Substitutions in a minibinder against a DUF4430 domain-containing protein

The target is a DUF4430 domain-containing protein from Nibribacter.

Target sequence: MAQASQPEKELTVTLNGKPINFEEKYSIDQLRGKLDFTIKDANLVKVTIYLIRGALPFNIYTINGPDDYKDFQFAEWLKGNKGKAKEGKGFQHAKRGDRVLFEYVWDGGASAVNLHLK

Starting binder sequence: SVRISFSFRINGRPVGRIELVVRLGNIDRAYEQLLAFRAYQEYIIEKYLREGRISREEARRYMRELRREYNEIMRRLSEAEERLRREAERRR

Every structure and binding outcome described here comes from computational prediction, and none has been measured.

Design 1. Problem: The starting binder is the baseline. What does Pro14Arg, in its second strand, do? Solution: Predicted binding is essentially unchanged, and the baseline stays. Neither proline nor arginine makes steady contact with the target, so the added charge has no evident partner. Elsewhere, binder Tyr43 gains a contact with target Asp107, without a clear benefit.

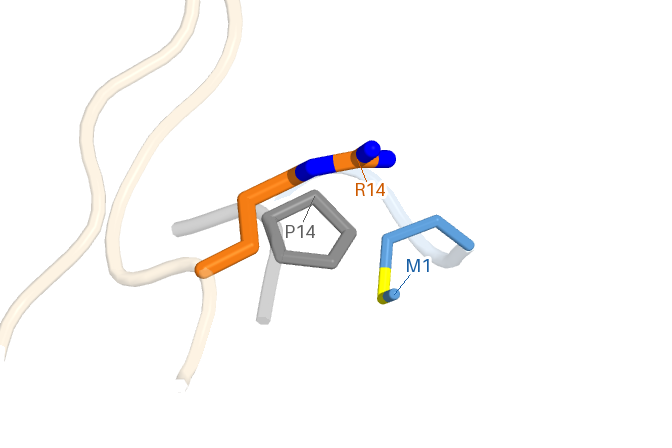
Pro14Arg is shown with target Met1, with the old side chain gray, the new one orange and the target blue, as in all close-ups. Dashes in these pictures mark polar contacts in a single prediction; the text follows the consensus of the predictions, so the two can differ.

Design 2. Problem: How does Arg38Glu, in the binder's first helix, fare? Solution: The modelled interface deteriorates, and the substitution is dropped. Arg38 donates a hydrogen bond to target Tyr50 and forms a salt bridge with target Glu103. With glutamate, the binder cannot be placed reliably. The likely reason is that charge reversal turns attraction to Glu103 into repulsion.

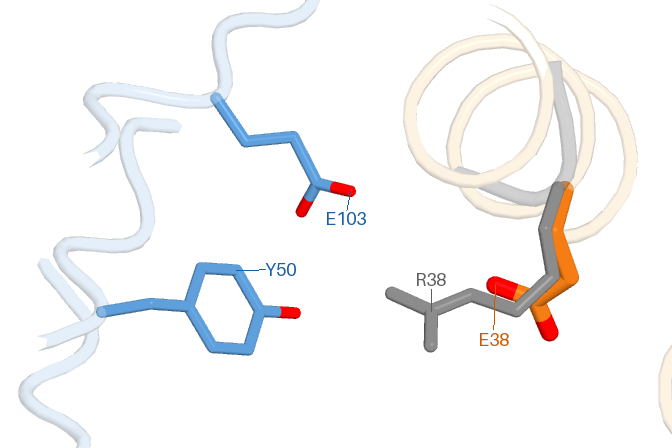
Arg38Glu is shown with target Tyr50 and Glu103.

Design 3. Problem: What follows from Tyr40Val, in the same helix? Solution: Predicted affinity is lower, so tyrosine stays. Its ring lies against target Gly108, Gly109 and Ala110, whereas the valine design has no dependable binding position. Glycines leave backbone exposed for a flat ring to cover, and a short, branched side chain probably cannot do that job.

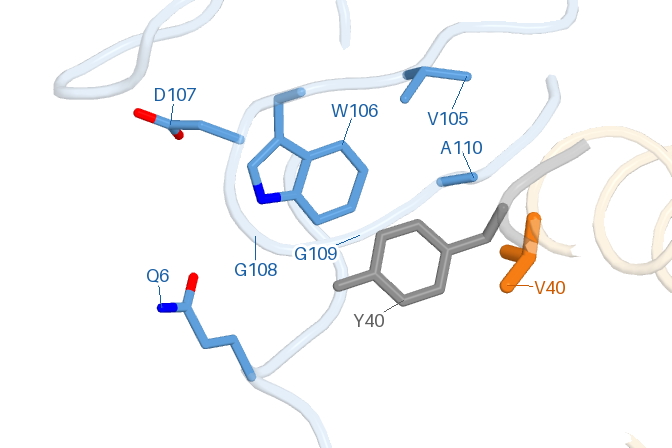
Tyr40Val is shown with target Gln6 and the stretch from Val105 to Ala110.

Design 4. Problem: Glu32Asp shortens an acidic side chain in the first helix by one methylene group. What is the effect? Solution: The modelled interface improves greatly, and this design becomes the baseline. Glu32 rests against target Leu101 and Asn114 and hydrogen-bonds to the latter. Asp32 keeps the Leu101 contact and the hydrogen bond, and adds a salt bridge with target Arg99. The shorter, less flexible side chain seems to hold its charge in a better place. The gain comes despite losses: binder Leu35 leaves target Leu101 and Glu103, and binder Arg38 gives up its hydrogen bond to target Tyr50.

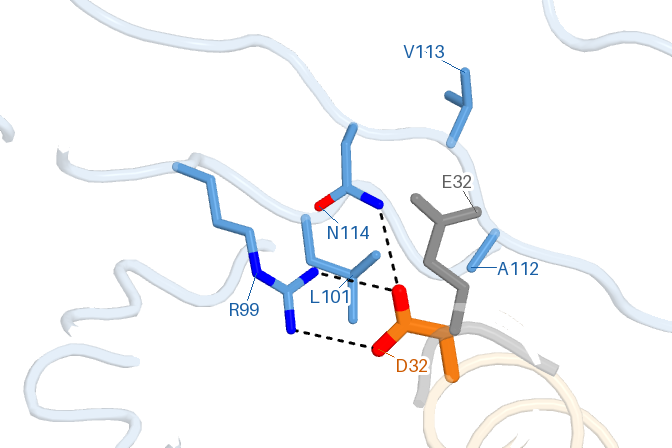
Glu32Asp is shown with target Arg99, Leu101, Ala112, Val113 and Asn114.

Design 5. Problem: With Asp32 in place, what does Leu20Phe do in the second strand? Solution: Predicted affinity stays about level, and the baseline is retained. Leu20 touches Ala2, near the target's amino terminus, while the bulkier phenylalanine finds no lasting partner on the target. The Ala2 contact appears to contribute little.

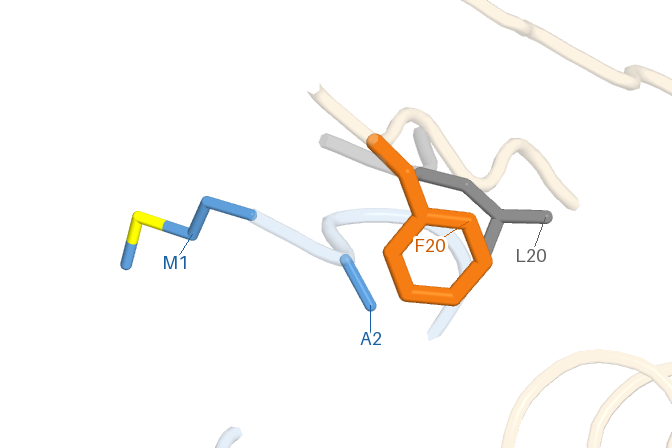
Leu20Phe is shown with target Met1 and Ala2.

Design 6. Problem: How does the binder respond to Arg29Glu, early in the first helix? Solution: Predicted binding is much weaker, and the substitution is rejected. Arg29 forms a salt bridge with target Glu8 in the baseline. Glu29 holds no steady target contact, and the binder moves to a different position. Replacing an attractive charge pair with like charges plausibly upsets the original arrangement.

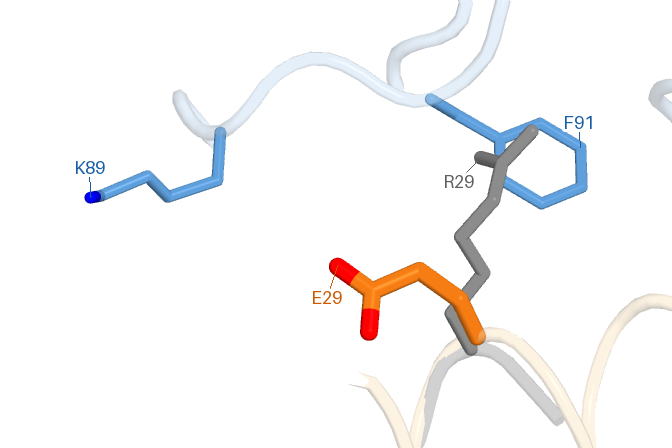
Arg29Glu is shown with target Lys89 and Phe91, with the old binder superimposed on the new pose.

Design 7. Problem: What happens with Asn26Phe, in the loop before the first helix? Solution: The modelled interface is about as good as before, so Asn26 remains. Asparagine only grazes target Met1, and the aromatic ring makes no persistent target contact. Nearby, binder Asp28 comes against target Arg99 and forms a salt bridge, showing that a new charge pair need not bring an overall gain.

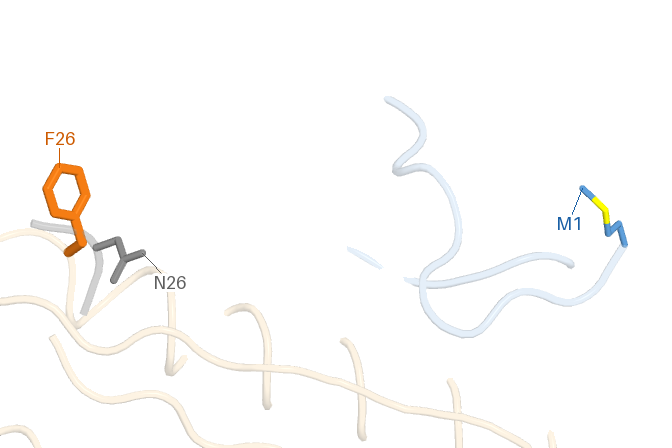
Asn26Phe is shown with target Met1.

Design 8. Problem: Leu20Ile moves the branch point of a side chain in the second strand. Does it matter? Solution: Predicted binding hardly changes, and leucine is kept. Isoleucine generally suits strands, but like phenylalanine it loses the contact with target Ala2. Both results suggest that the interface does not depend on this contact.

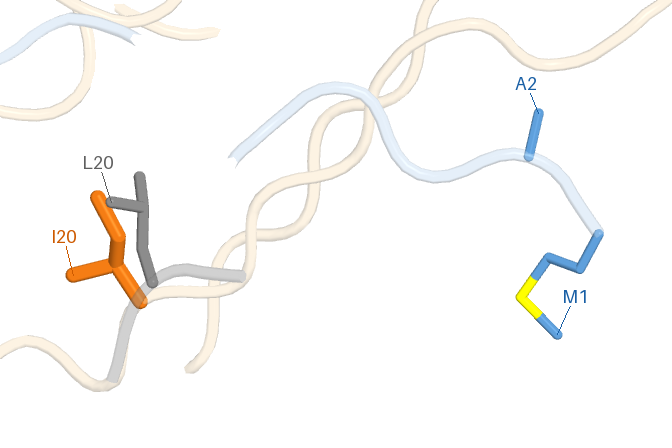
Leu20Ile is shown with target Met1 and Ala2.

Design 9. Problem: What does Tyr40Gln, in the first helix, do to the baseline? Solution: It is predicted to impair binding severely and is discarded. Tyrosine's fit against target Gly108, Gly109 and Ala110 gives way to a complex whose arrangement is uncertain. Glutamine has more reach than valine and can form hydrogen bonds, but it too lacks the broad, rigid face that this patch seems to need.

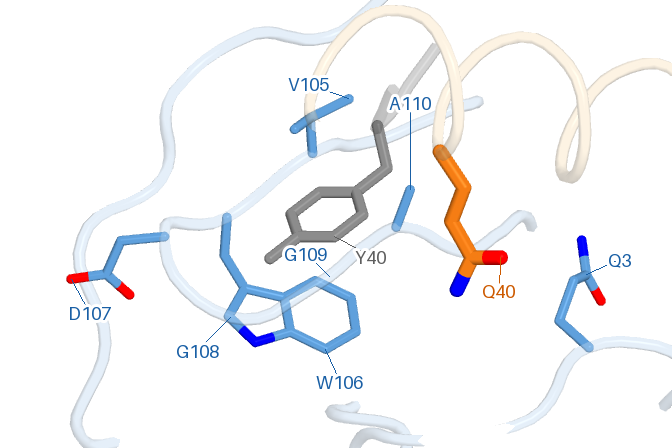
Tyr40Gln is shown with target Gln3 and the stretch from Val105 to Ala110.

Design 10. Problem: Glu19Ile replaces a charged residue of the second strand with a hydrophobic one. What is the result? Solution: Predicted affinity is much the same, and the baseline stands. Glu19 only brushes target Gln3, and isoleucine forms no regular contact with the target. Added hydrophobic surface presumably offers little when there is nothing to bury it against.

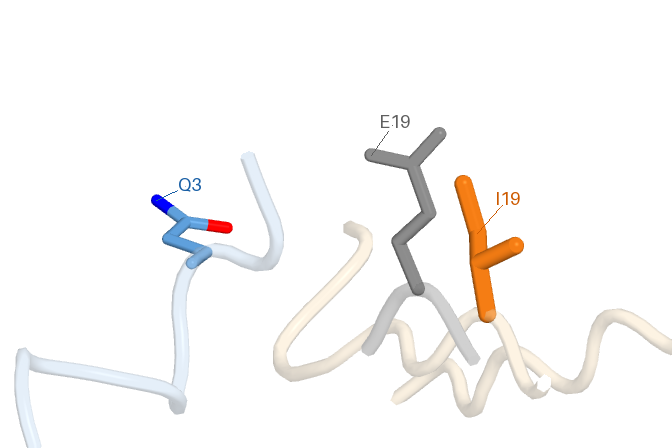
Glu19Ile is shown with target Gln3.

Design 11. Problem: How does the neighboring substitution Ile18Leu compare with the baseline? Solution: The modelled interface neither improves nor deteriorates appreciably, so Ile18 stays. Its marginal contact with target Gln3 disappears with leucine. Together with the results at positions 19 and 20, this suggests that the strand is peripheral to binding.

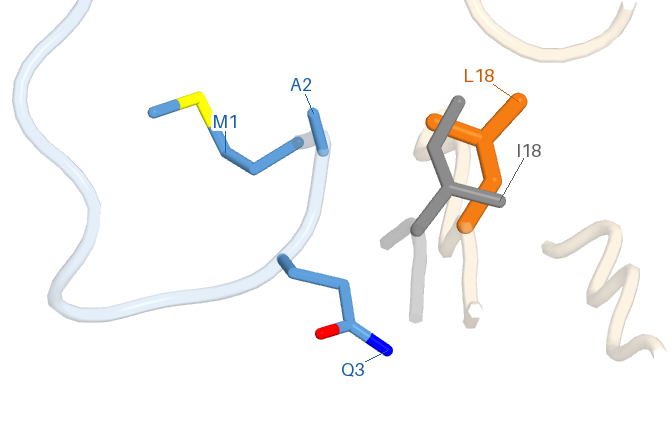
Ile18Leu is shown with target Met1, Ala2 and Gln3.

Design 12. Problem: What comes of Tyr40Asn, which puts a short amide in the first helix? Solution: Predicted affinity is far lower, and tyrosine is retained. Where the ring covers target Gly108, Gly109 and Ala110, asparagine offers much less surface, and the prediction no longer settles on a trustworthy complex. As with glutamine, a polar group alone seems unable to stand in for the ring.

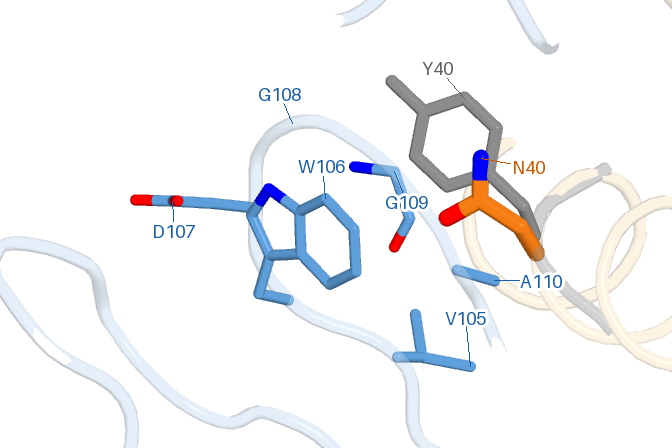
Tyr40Asn is shown with target Val105 through Ala110, with the variant superimposed on the earlier design's pose.

Design 13. Problem: Tyr40Ile puts a hydrophobic side chain at the same position. How does it fare? Solution: The modelled interface deteriorates sharply, leaving the baseline in place. The binder, whose tyrosine lies on target Gly108, Gly109 and Ala110, again cannot be positioned with confidence. Valine, glutamine, asparagine and isoleucine all lower predicted affinity, so the shared cause is probably loss of the ring's size and flat shape, whatever the polarity of its replacement.

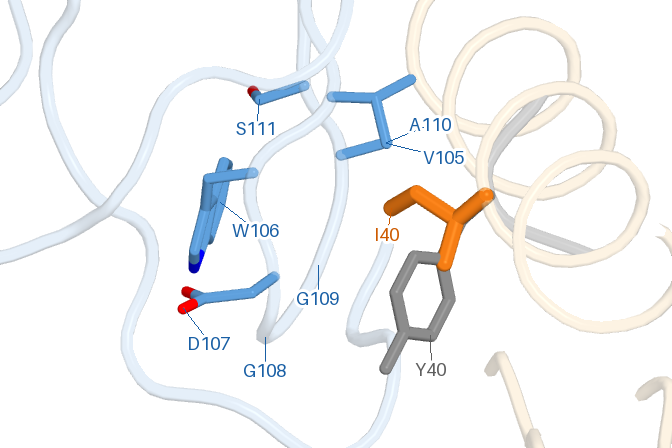
Tyr40Ile is shown with target Val105 through Ser111, with the variant superimposed on the earlier design's pose.

Design 14. Problem: What is the effect of Glu42Ser, in the first helix? Solution: Predicted binding is about equally strong, and the substitution is not adopted. Glu42 has only a faint contact with target Lys46, and serine has no consistent target contact. The opposite charges could attract, but in this baseline they seem too loosely engaged to count for much.

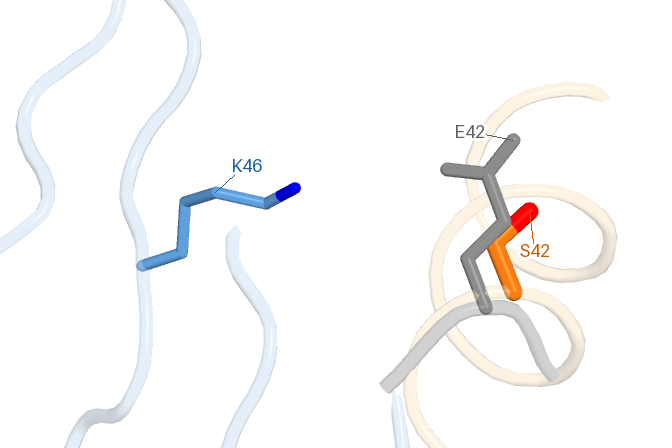
Glu42Ser is shown with target Lys46.

Design 15. Problem: Phe37Leu exchanges an aromatic side chain in the first helix for an aliphatic one. What happens? Solution: Predicted binding is weaker, so Phe37 stays. Neither residue is in steady contact with the target, and the contacts do not explain the result. Phenylalanine may help support the binder's own fold, though that is conjecture.

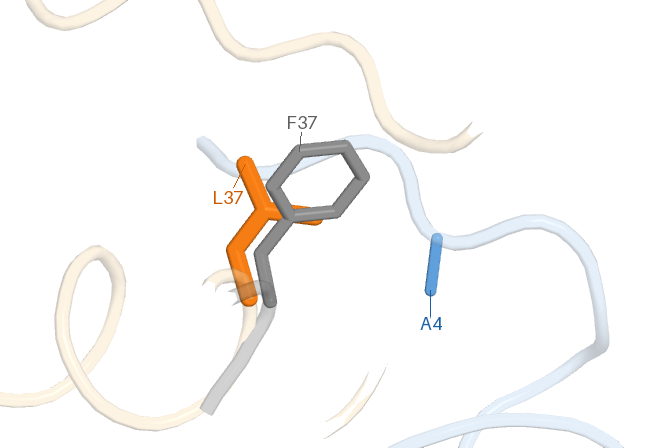
Phe37Leu is shown with target Ala4.

Design 16. Problem: How does Tyr43Trp, which enlarges an aromatic side chain in the first helix, turn out? Solution: It is predicted to impair binding and is set aside. Both rings lie against target Val45, Val105 and Asp107, so the identity of the partners does not account for the difference. The larger indole may fit this partly hydrophobic patch less comfortably.

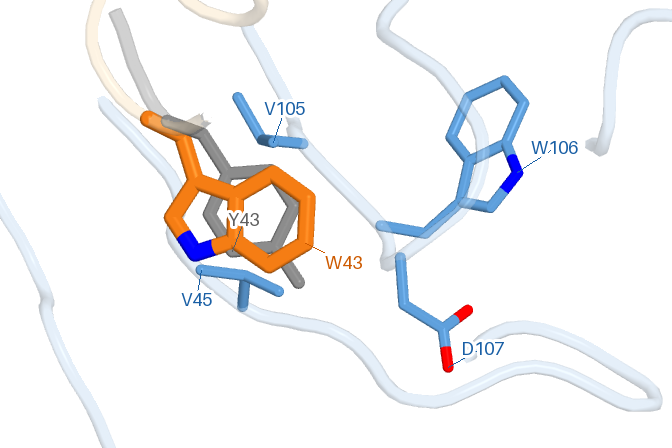
Tyr43Trp is shown with target Val45, Val105, Trp106 and Asp107.

Design 17. Problem: Ala36Val adds bulk in the first helix. What does it do? Solution: The modelled interface improves, and this design becomes the baseline. Ala36 sits against target Ala110 and Ser111, and valine keeps these while also reaching Ala112. Its extra methyl groups probably fill space over these small residues. The binder also shifts: its Tyr31 meets target Ala55, its Arg38 regains the hydrogen bond to target Tyr50, and its Glu42 forms a salt bridge with target Lys46. The gain may reflect this reseating as well as the local fit.

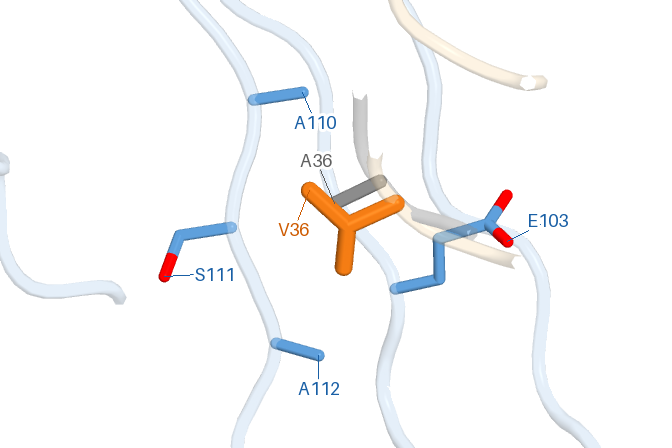
Ala36Val is shown with target Glu103, Ala110, Ser111 and Ala112.

The best design overall is Glu32Asp/Ala36Val. Its predicted binding is much stronger than that of the starting binder, and its interface is modelled with confidence.

Final binder sequence: SVRISFSFRINGRPVGRIELVVRLGNIDRAYDQLLVFRAYQEYIIEKYLREGRISREEARRYMRELRREYNEIMRRLSEAEERLRREAERRR

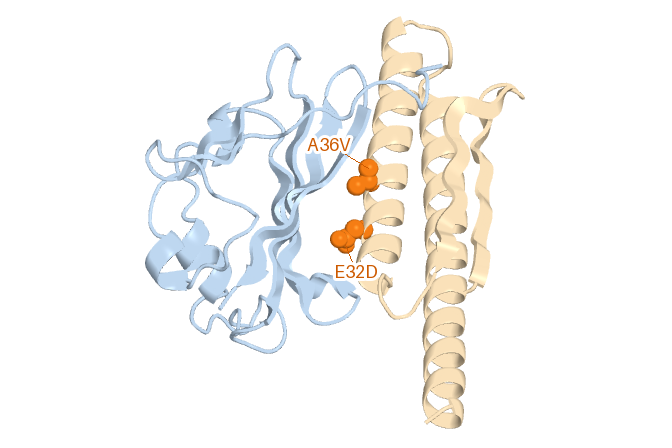
The whole final complex is shown with the target pale blue, the binder pale orange and the side chains that differ from the start as orange spheres.

For this target, the predictions favor a binder whose first helix carries the interface, lying across a mostly strand-built surface. They favor tyrosine at binder position 40 to cover target Gly108 to Ala110, and a compact hydrophobic valine at 36 over target Ala110 to Ala112. At 43, against target Val45, Val105 and Asp107, tyrosine is preferred to tryptophan. At 32, the short acid aspartate is favored, resting on target Leu101 and pairing with Arg99, which binder Asp28 also engages. Binder Tyr31, Leu35 and Ala39 add packing against target Ala55, Tyr50 and Glu103, respectively, although they are not varied here.

The predictions also favor arginine over glutamate at binder positions 29 and 38. Arg38 hydrogen-bonds to target Tyr50 in the best design, while Arg29 has no steady target contact there, so its role is less certain. Binder Glu42 pairs with target Lys46, but its replacement is tested only before that salt bridge forms.

The changes to avoid, on these predictions, are reversing either arginine's charge, replacing Tyr40 with a smaller nonaromatic residue, enlarging Tyr43 and trading Phe37 for leucine. The substitutions tried at binder positions 14, 18, 19, 20 and 26 make little predicted difference, so the shape and charge of the helix face offer the better prospect for improvement.